# Redesigning an antibody Fv against a DUF732 protein

The target is a DUF732 domain-containing protein from Mycobacteriaceae.

Target sequence: MAGFALGSAATAHAQTDDERFVNAVDTLGIETAATAEELPAVGHHVCDMLTAGLVGNPNPVPAVRGVVTTLAGNGMSKEQAVGLMRASSAVYCPQFARFMGR

Starting Fv, numbered sequentially along each chain: VH: EVQLVESGGGLVQPGGSLRLSCAASGFSDMFISYHWVRQAPGKGLEWVASIFTPSSSTYYADSVKGRFTISADTSKNTAYLQMNSLRAEDTAVYYCARNNNMSAPGVRTDYWGQGTLVTVSS VL: DIQMTQSPSSLSASVGDRVTITCRASQSTGYRLAWYQQKPGKAPKLLIYSASKLASGVPSRFSGSRSGTDFTLTISSLQPEDFATYYCQQKYRSPSTFGQGTKVEIK

Folding the sequences together gives this model.
Amino acid sequence: MAGFALGSAATAHAQTDDERFVNAVDTLGIETAATAEELPAVGHHVCDMLTAGLVGNPNPVPAVRGVVTTLAGNGMSKEQAVGLMRASSAVYCPQFARFMGR
Amino acid sequence: EVQLVESGGGLVQPGGSLRLSCAASGFSDMFISYHWVRQAPGKGLEWVASIFTPSSSTYYADSVKGRFTISADTSKNTAYLQMNSLRAEDTAVYYCARNNNMSAPGVRTDYWGQGTLVTVSS
Amino acid sequence: DIQMTQSPSSLSASVGDRVTITCRASQSTGYRLAWYQQKPGKAPKLLIYSASKLASGVPSRFSGSRSGTDFTLTISSLQPEDFATYYCQQKYRSPSTFGQGTKVEIK
Repeated sequence: MAGFALGSAATAHAQTDDERFVNAVDTLGIETAATAEELPAVGHHVCDMLTAGLVGNPNPVPAVRGVVTTLAGNGMSKEQAVGLMRASSAVYCPQFARFMGR
Repeated sequence: EVQLVESGGGLVQPGGSLRLSCAASGFSDMFISYHWVRQAPGKGLEWVASIFTPSSSTYYADSVKGRFTISADTSKNTAYLQMNSLRAEDTAVYYCARNNNMSAPGVRTDYWGQGTLVTVSS
Repeated sequence: DIQMTQSPSSLSASVGDRVTITCRASQSTGYRLAWYQQKPGKAPKLLIYSASKLASGVPSRFSGSRSGTDFTLTISSLQPEDFATYYCQQKYRSPSTFGQGTKVEIK
């Protein structure tokens, strides 16, 4: 190991949150006409739905299920809706991410 | 069942302004983008502007930044393009397109209007 | 900006022919590429999204493929109603540029 590592890998990220989100969504098989620039707004909107359902609610299960149902009502499969919710929370609202696996 | 009708086109002098409207009819989906795409006479398609309605995030072609403003009123299912400081090169048919940005395969994701003509001429 | 170079600019073909139209992106767009059909005086119609996925209601004779930054629209057996101009559009980032168009004429 060299004694001096200019720019040693400090916490700088090679990939932005928006890039992480776009890549995650691309694995879900959802039909999308959105540009890569438009997709982050989808993720933020999903986080707004989670916030509305979870904040002040002692039981997260009905709220999480409700978000999945709402997303699936937009035309995607339940599995795709869960994936979108998980990707959105992991990237943009990680305080809710622990509720997604249950 | 979604239908799009553009309006507001016409003849205008350089430096003038026009406001285009794109009225949608049908049920509101949650991940909707509106786009304006223009086509000058005898030319190809050029993307102009987009808005993602839930967040009001907007995007513009460099040729129109600072002069055009896209907006939407989701309660009216209508998108708008405010065009200021118009130039001869803005002469085109302006199409509105509406996309559902997140849907299952096989569900129609995009709808286009029939266009409205904007002519910028002395 | 990502430039989309579409070729050929025009072609003539007979009913039943296999027609191939290409777009090359100046930099990577991933799979975020759409193909449209436009008839004179009409709005564009989406044929292919995500490079290879057939849009709802589009006949199966249309298909799309990707190899790196090269994209291809294929019409496996040209029909009289396919007489139109075809455009690709990259949907990766602003400006969301179109190719120059390919006019398909039927003999």

All structures and effects on binding described here are computed, and none has been tested by experiment.

## Heavy R108W

Heavy Arg108, in CDR-H3, makes no lasting contact with the target. After R108W, predicted affinity is much higher than that of the starting Fv, and the change is kept. Trp108 lies against target Thr32 and Ala33, so its broad ring probably helps by covering this loop.

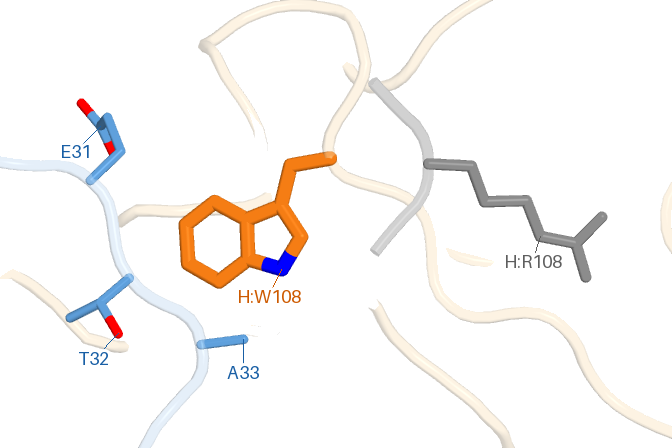
Heavy R108W, with the old side chain in gray, the new in orange, and target Glu31, Thr32 and Ala33 in blue. The close-ups each come from a single predicted structure, whose polar contacts are dashed; the text counts only contacts that most of the models share.

## Heavy D29L and light R32T

Heavy Asp29, in CDR-H1, grazes target Asn74. Light Arg32, in CDR-L1, forms a salt bridge with target Asp26 and hydrogen-bonds to the Ala34 backbone. The computed verdict on D29L with R32T is a large loss against the best design so far, and both are dropped. Each new side chain only brushes the target. The broken salt bridge is a likely cause, although the two effects cannot be separated.

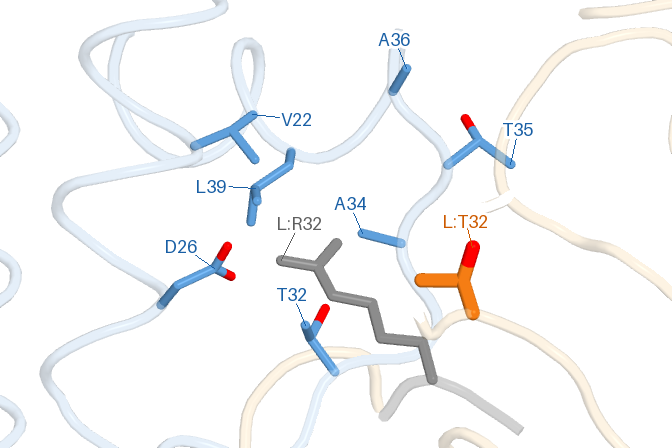
Light R32T, with target residues including Asp26 and Ala34.

## Light S50K

Light Ser50, in CDR-L2, hydrogen-bonds to target Glu31. When S50K is applied, binding is expected to weaken sharply, so serine stays. Lys50 forms a salt bridge with Glu31, but heavy Asn100 and Ala104 lose their bonds to the target backbone at Asn74 and Gly75. Accommodating the longer side chain may unsettle CDR-H3.

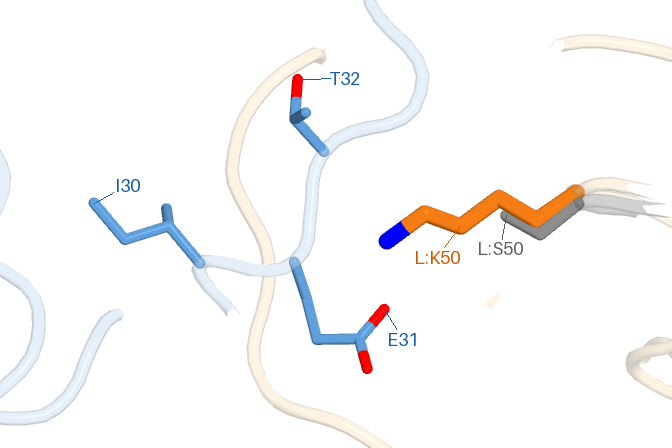
Light S50K near target Ile30, Glu31 and Thr32, with the old binder overlaid on the new pose.

## Heavy F31Y, S50L, F52Q and P105Y

Heavy Phe31, in CDR-H1, contacts target Val42, His45, Leu71 and Met76. In CDR-H2, Ser50 grazes target Glu38 and Phe52 covers target Ala41 and Val42, while Pro105 of CDR-H3 meets target Glu31. After F31Y, S50L, F52Q and P105Y, predicted affinity is lower, and none is kept.

The binder shifts. Tyr105 occupies much of Phe31's former hydrophobic site, and Tyr31 moves toward target Asp48. Leu50 touches target Glu37 and Glu38, and Gln52 bonds to the Glu37 backbone. The two tyrosines may compete for one site, but no single change can be blamed.

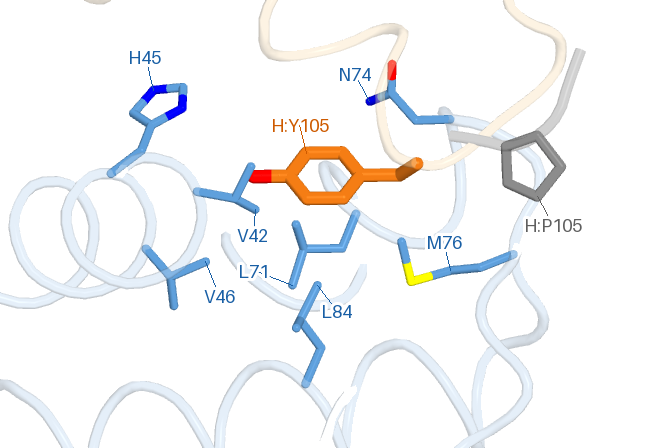
Heavy P105Y in overlay, with target residues including Val42, Leu71 and Met76.

## Heavy P105R

Heavy Pro105, which rests on target Glu31, now changes alone. The predicted verdict on P105R is a loss, so proline remains. Arg105 only skims target Gly73 and Gly75, and heavy Asn100 loses its bond to the target Asn74 backbone. Proline's rigidity may help shape CDR-H3, which would also fit the result with tyrosine.

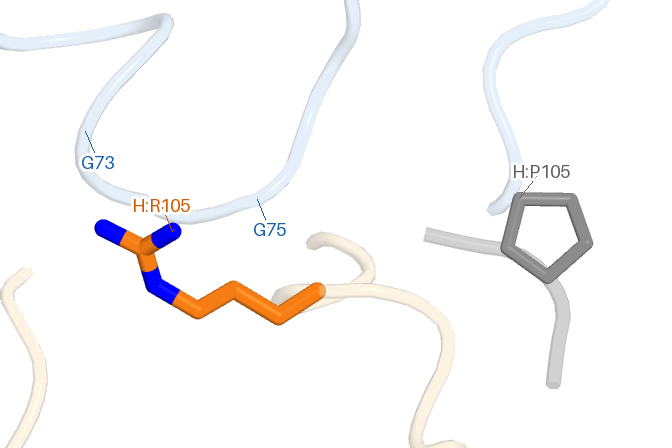
Heavy P105R in overlay, with target Gly73 and Gly75.

## Heavy S57T and light R32W, Y49T and Y92F

Heavy Ser57 (CDR-H2) and light Tyr49 (framework) lightly touch target Ala41 and Glu31, respectively. Light Arg32 pairs with target Asp26, and light Tyr92 (CDR-L3) holds target Ala36 through packing and a backbone bond. With S57T, R32W, Y49T and Y92F applied, binding is expected to weaken, and all are discarded.

Thr57 loses contact, Thr49 bonds to the target Thr32 backbone, and Phe92 shifts its backbone bond to target Glu37. Trp32 spreads over a patch including target Val22 and Leu39. As with R32T, losing the salt bridge may matter, though the other changes cloud the cause.

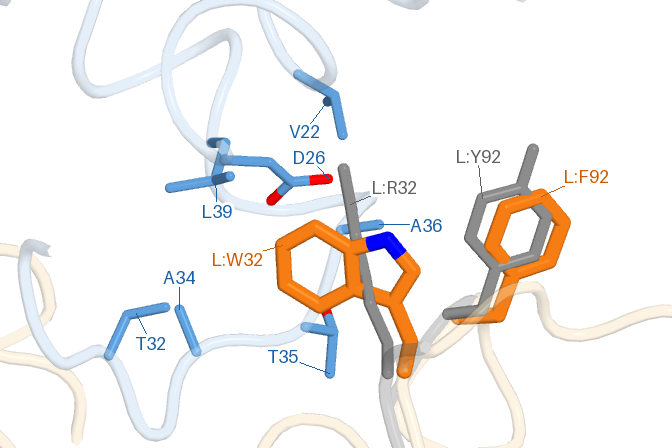
Light R32W and Y92F in overlay, with target residues including Val22, Asp26, Ala36 and Leu39.

## Light Y49N

Light Tyr49 only just reaches target Glu31. After Y49N, modeled affinity is lower, so tyrosine stays. Asn49 bonds to the target Thr32 backbone, while heavy Trp108 loses its packing on that residue. A small polar group seems a poor substitute for the ring, even with a new hydrogen bond.

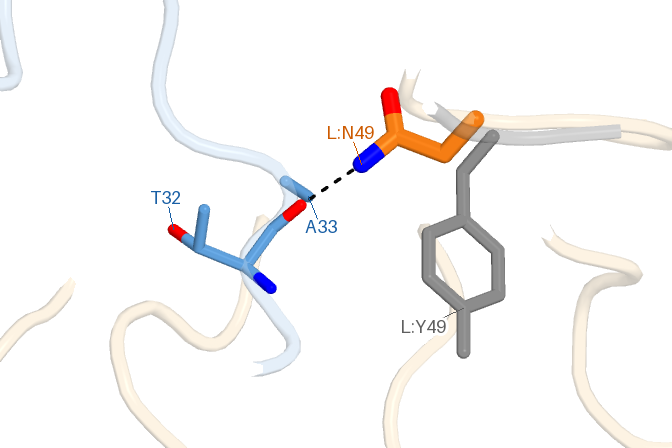
Light Y49N in overlay, with target Thr32 and Ala33.

## Heavy A104K

Heavy Ala104, in CDR-H3, shares a backbone hydrogen bond with target Gly75 and touches Met76. For A104K, the computed verdict is a loss, and alanine is retained. Lys104 preserves both interactions, although heavy Phe31 parts from target Met76. With other contacts gained, the interface offers no clear explanation.

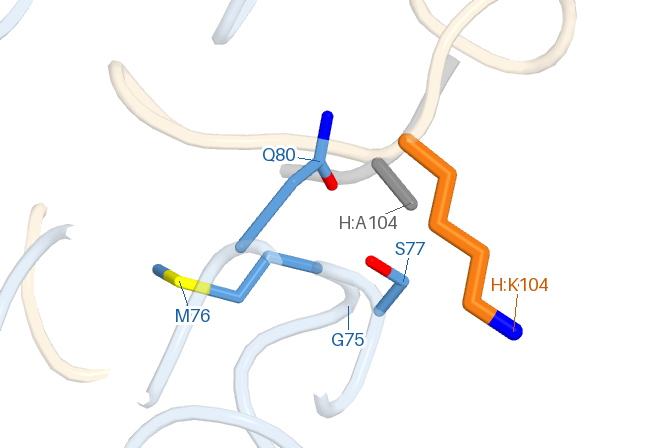
Heavy A104K, with target Gly75, Met76, Ser77 and Gln80.

## Heavy D29Y and M102F

Heavy Asp29 grazes target Asn74, and heavy Met102, in CDR-H3, sits among target Thr32, Val42, Met76 and Leu84. When D29Y and M102F are applied, binding is expected to strengthen, and both are carried forward. Tyr29 lies against target Asn74 and Gly75. Phe102 keeps methionine's partners and adds target Ile30, plausibly filling this largely hydrophobic pocket more completely. Either change, or both, could supply the gain.

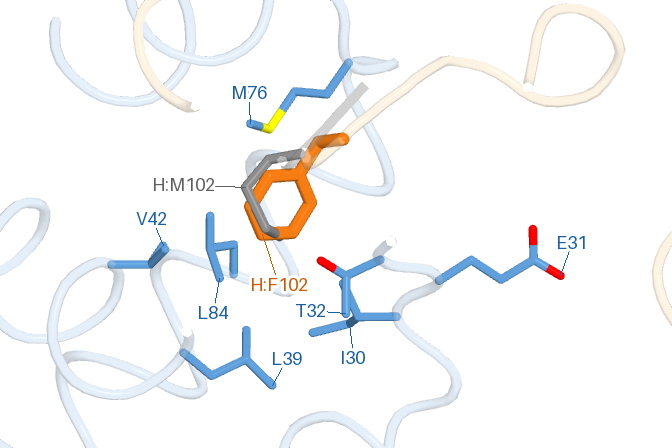
Heavy M102F, with target residues including Ile30, Val42, Met76 and Leu84.

## Heavy M30I, F31Y, P54L and A104D

Heavy Met30 (CDR-H1), Phe31 and Pro54 (CDR-H2) all meet the target helix at His45. Met30 also contacts target Met49 and Asn74, and heavy Ala104 bonds to target Gly75. After M30I, F31Y, P54L and A104D, predicted affinity is higher, making this the best design so far.

Ile30 gives up Met49, Leu54 adds target Ala41, and Asp104 keeps the backbone bond. This time Tyr31 stays in the hydrophobic site and hydrogen-bonds to His45. A closer fit along the helix may explain the gain, but the credit belongs to the group.

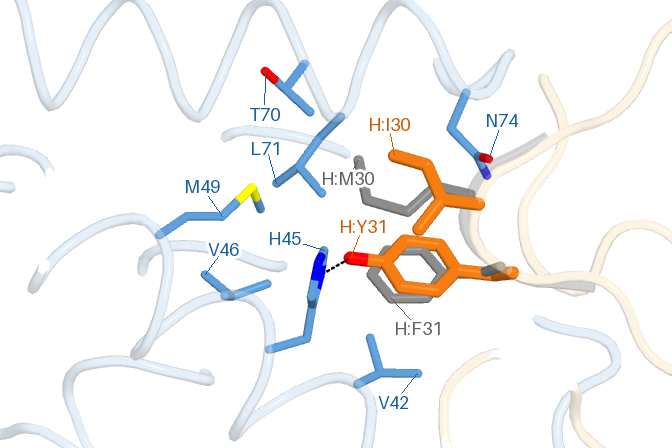
Heavy F31Y and M30I, with target residues including Val42, His45, Leu71 and Asn74.

## Heavy F52N

Heavy Phe52 covers target Glu38, Ala41 and Val42. The predicted verdict on F52N is a large loss, and the change is rejected. Asn52 offers only a hydrogen bond to the Glu38 backbone. This helix face apparently needs nonpolar cover, consistent with the earlier design containing F52Q.

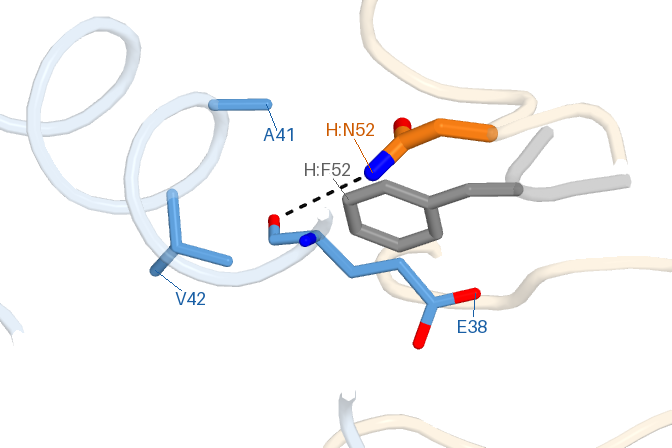
Heavy F52N, with target Glu38, Ala41 and Val42.

## Heavy S103Q

Heavy Ser103, in CDR-H3, makes glancing contact with target Gly75, Met76 and Gln80. When S103Q is applied, binding is predicted to strengthen, and the change is kept. Gln103 bonds to Gln80 through its own backbone, so the side chain may act indirectly, by adjusting the loop.

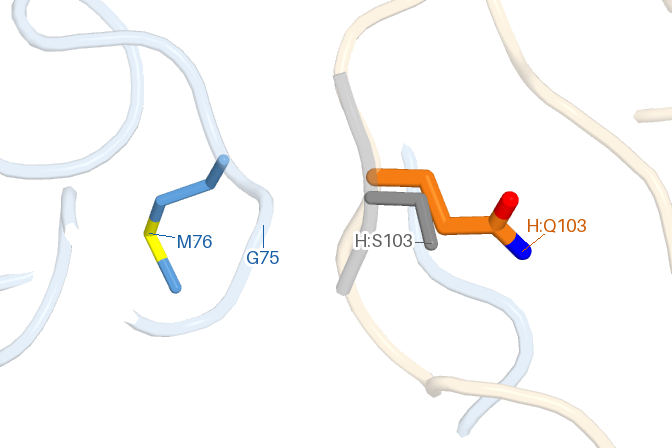
Heavy S103Q, with target Gly75 and Met76.

## Light R93W

Light Arg93, in CDR-L3, brushes target Thr35, Ala36 and Glu37. After R93W, predicted affinity is about the same, so arginine stays. Trp93 rests on Ala36 and Glu37 and hydrogen-bonds to the latter. Why these added contacts bring no clear benefit is not evident.

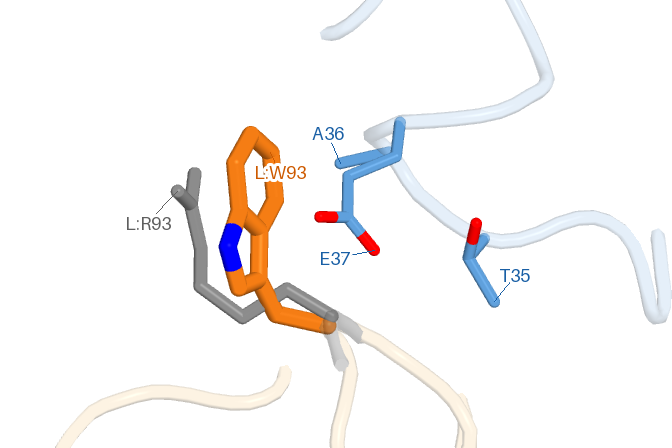
Light R93W, with target Thr35, Ala36 and Glu37.

## Heavy F102N and light Y49W

Heavy Phe102 fills the hydrophobic pocket, and light Tyr49 now leans on target Glu31. For F102N with Y49W, the computed verdict is a large loss, and neither is kept. Trp49 still contacts Glu31, but Asn102 leaves the pocket, the binder shifts, and heavy Asn100 and Asn101 lose hydrogen bonds to the target. Removing the hydrophobic anchor is the likelier cause, although it is not tested alone.

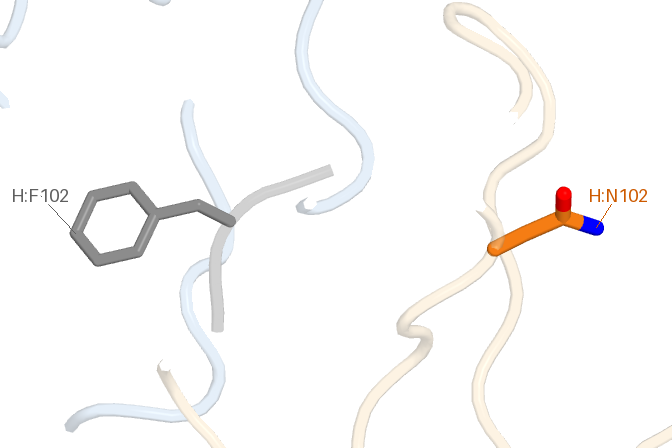
Heavy F102N in overlay, with no target residue near enough to draw.

## Light Y49F

Light Tyr49, lying against target Glu31, loses only its hydroxyl in Y49F. With this change, binding is expected to remain about the same, and tyrosine is retained. Phe49 makes the same contact, suggesting that the ring matters more than the hydroxyl.

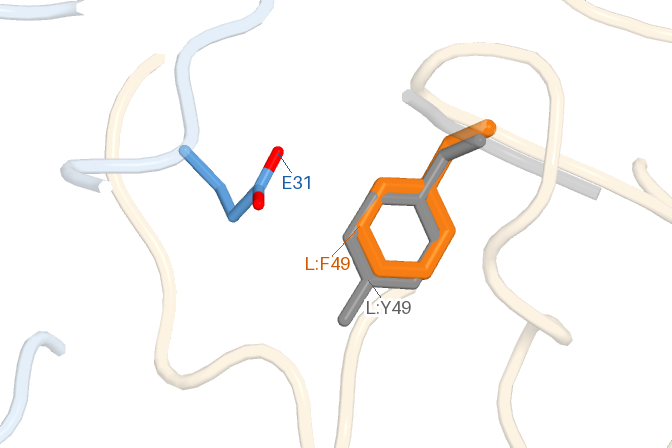
Light Y49F, with target Glu31.

## The resulting design

The best design overall carries heavy D29Y, M30I, F31Y, P54L, M102F, S103Q, A104D and R108W, with the light chain unchanged. It is predicted to bind far better than the starting Fv, and its interface is modeled with confidence.

Final sequence: VH: EVQLVESGGGLVQPGGSLRLSCAASGFSYIYISYHWVRQAPGKGLEWVASIFTLSSSTYYADSVKGRFTISADTSKNTAYLQMNSLRAEDTAVYYCARNNNFQDPGVWTDYWGQGTLVTVSS VL: DIQMTQSPSSLSASVGDRVTITCRASQSTGYRLAWYQQKPGKAPKLLIYSASKLASGVPSRFSGSRSGTDFTLTISSLQPEDFATYYCQQKYRSPSTFGQGTKVEIK

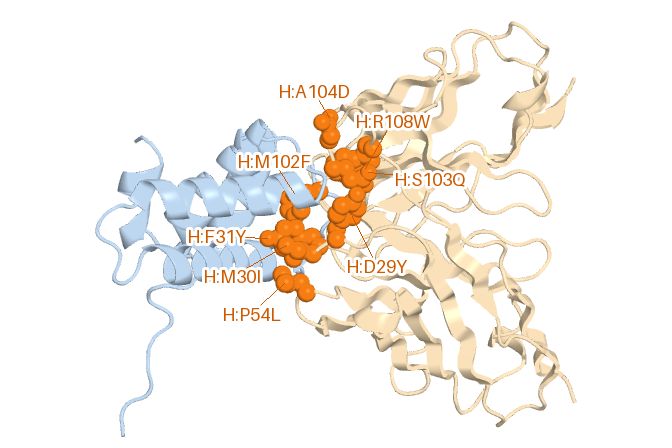
The final complex, with the target in pale blue, the binder in pale orange and the changed side chains as orange spheres.

## What the target wants from a binder

The predictions favor aromatic anchors on the heavy chain: Phe102 in the target pocket around Ile30, Val42 and Leu84, Trp108 on the target loop at Glu31 and Thr32, and Phe52 and Tyr31 along the target helix from Glu38 to His45. They also favor glutamine at heavy 103 and proline at heavy 105. Heavy Tyr29, Ile30, Leu54 and Asp104, like Tyr31 and Phe102, are supported only in combination.

On the light chain, they favor an aromatic ring at 49, serine over lysine at 50, and probably Arg32 opposite target Asp26.

They disfavor trading packed rings for small polar side chains, placing long positive side chains at heavy 104 or 105, and disturbing the CDR-H3 bonds to the target backbone at Asn74 and Gly75. In these models, a new hydrogen bond or salt bridge seldom repays the loss of an established fit.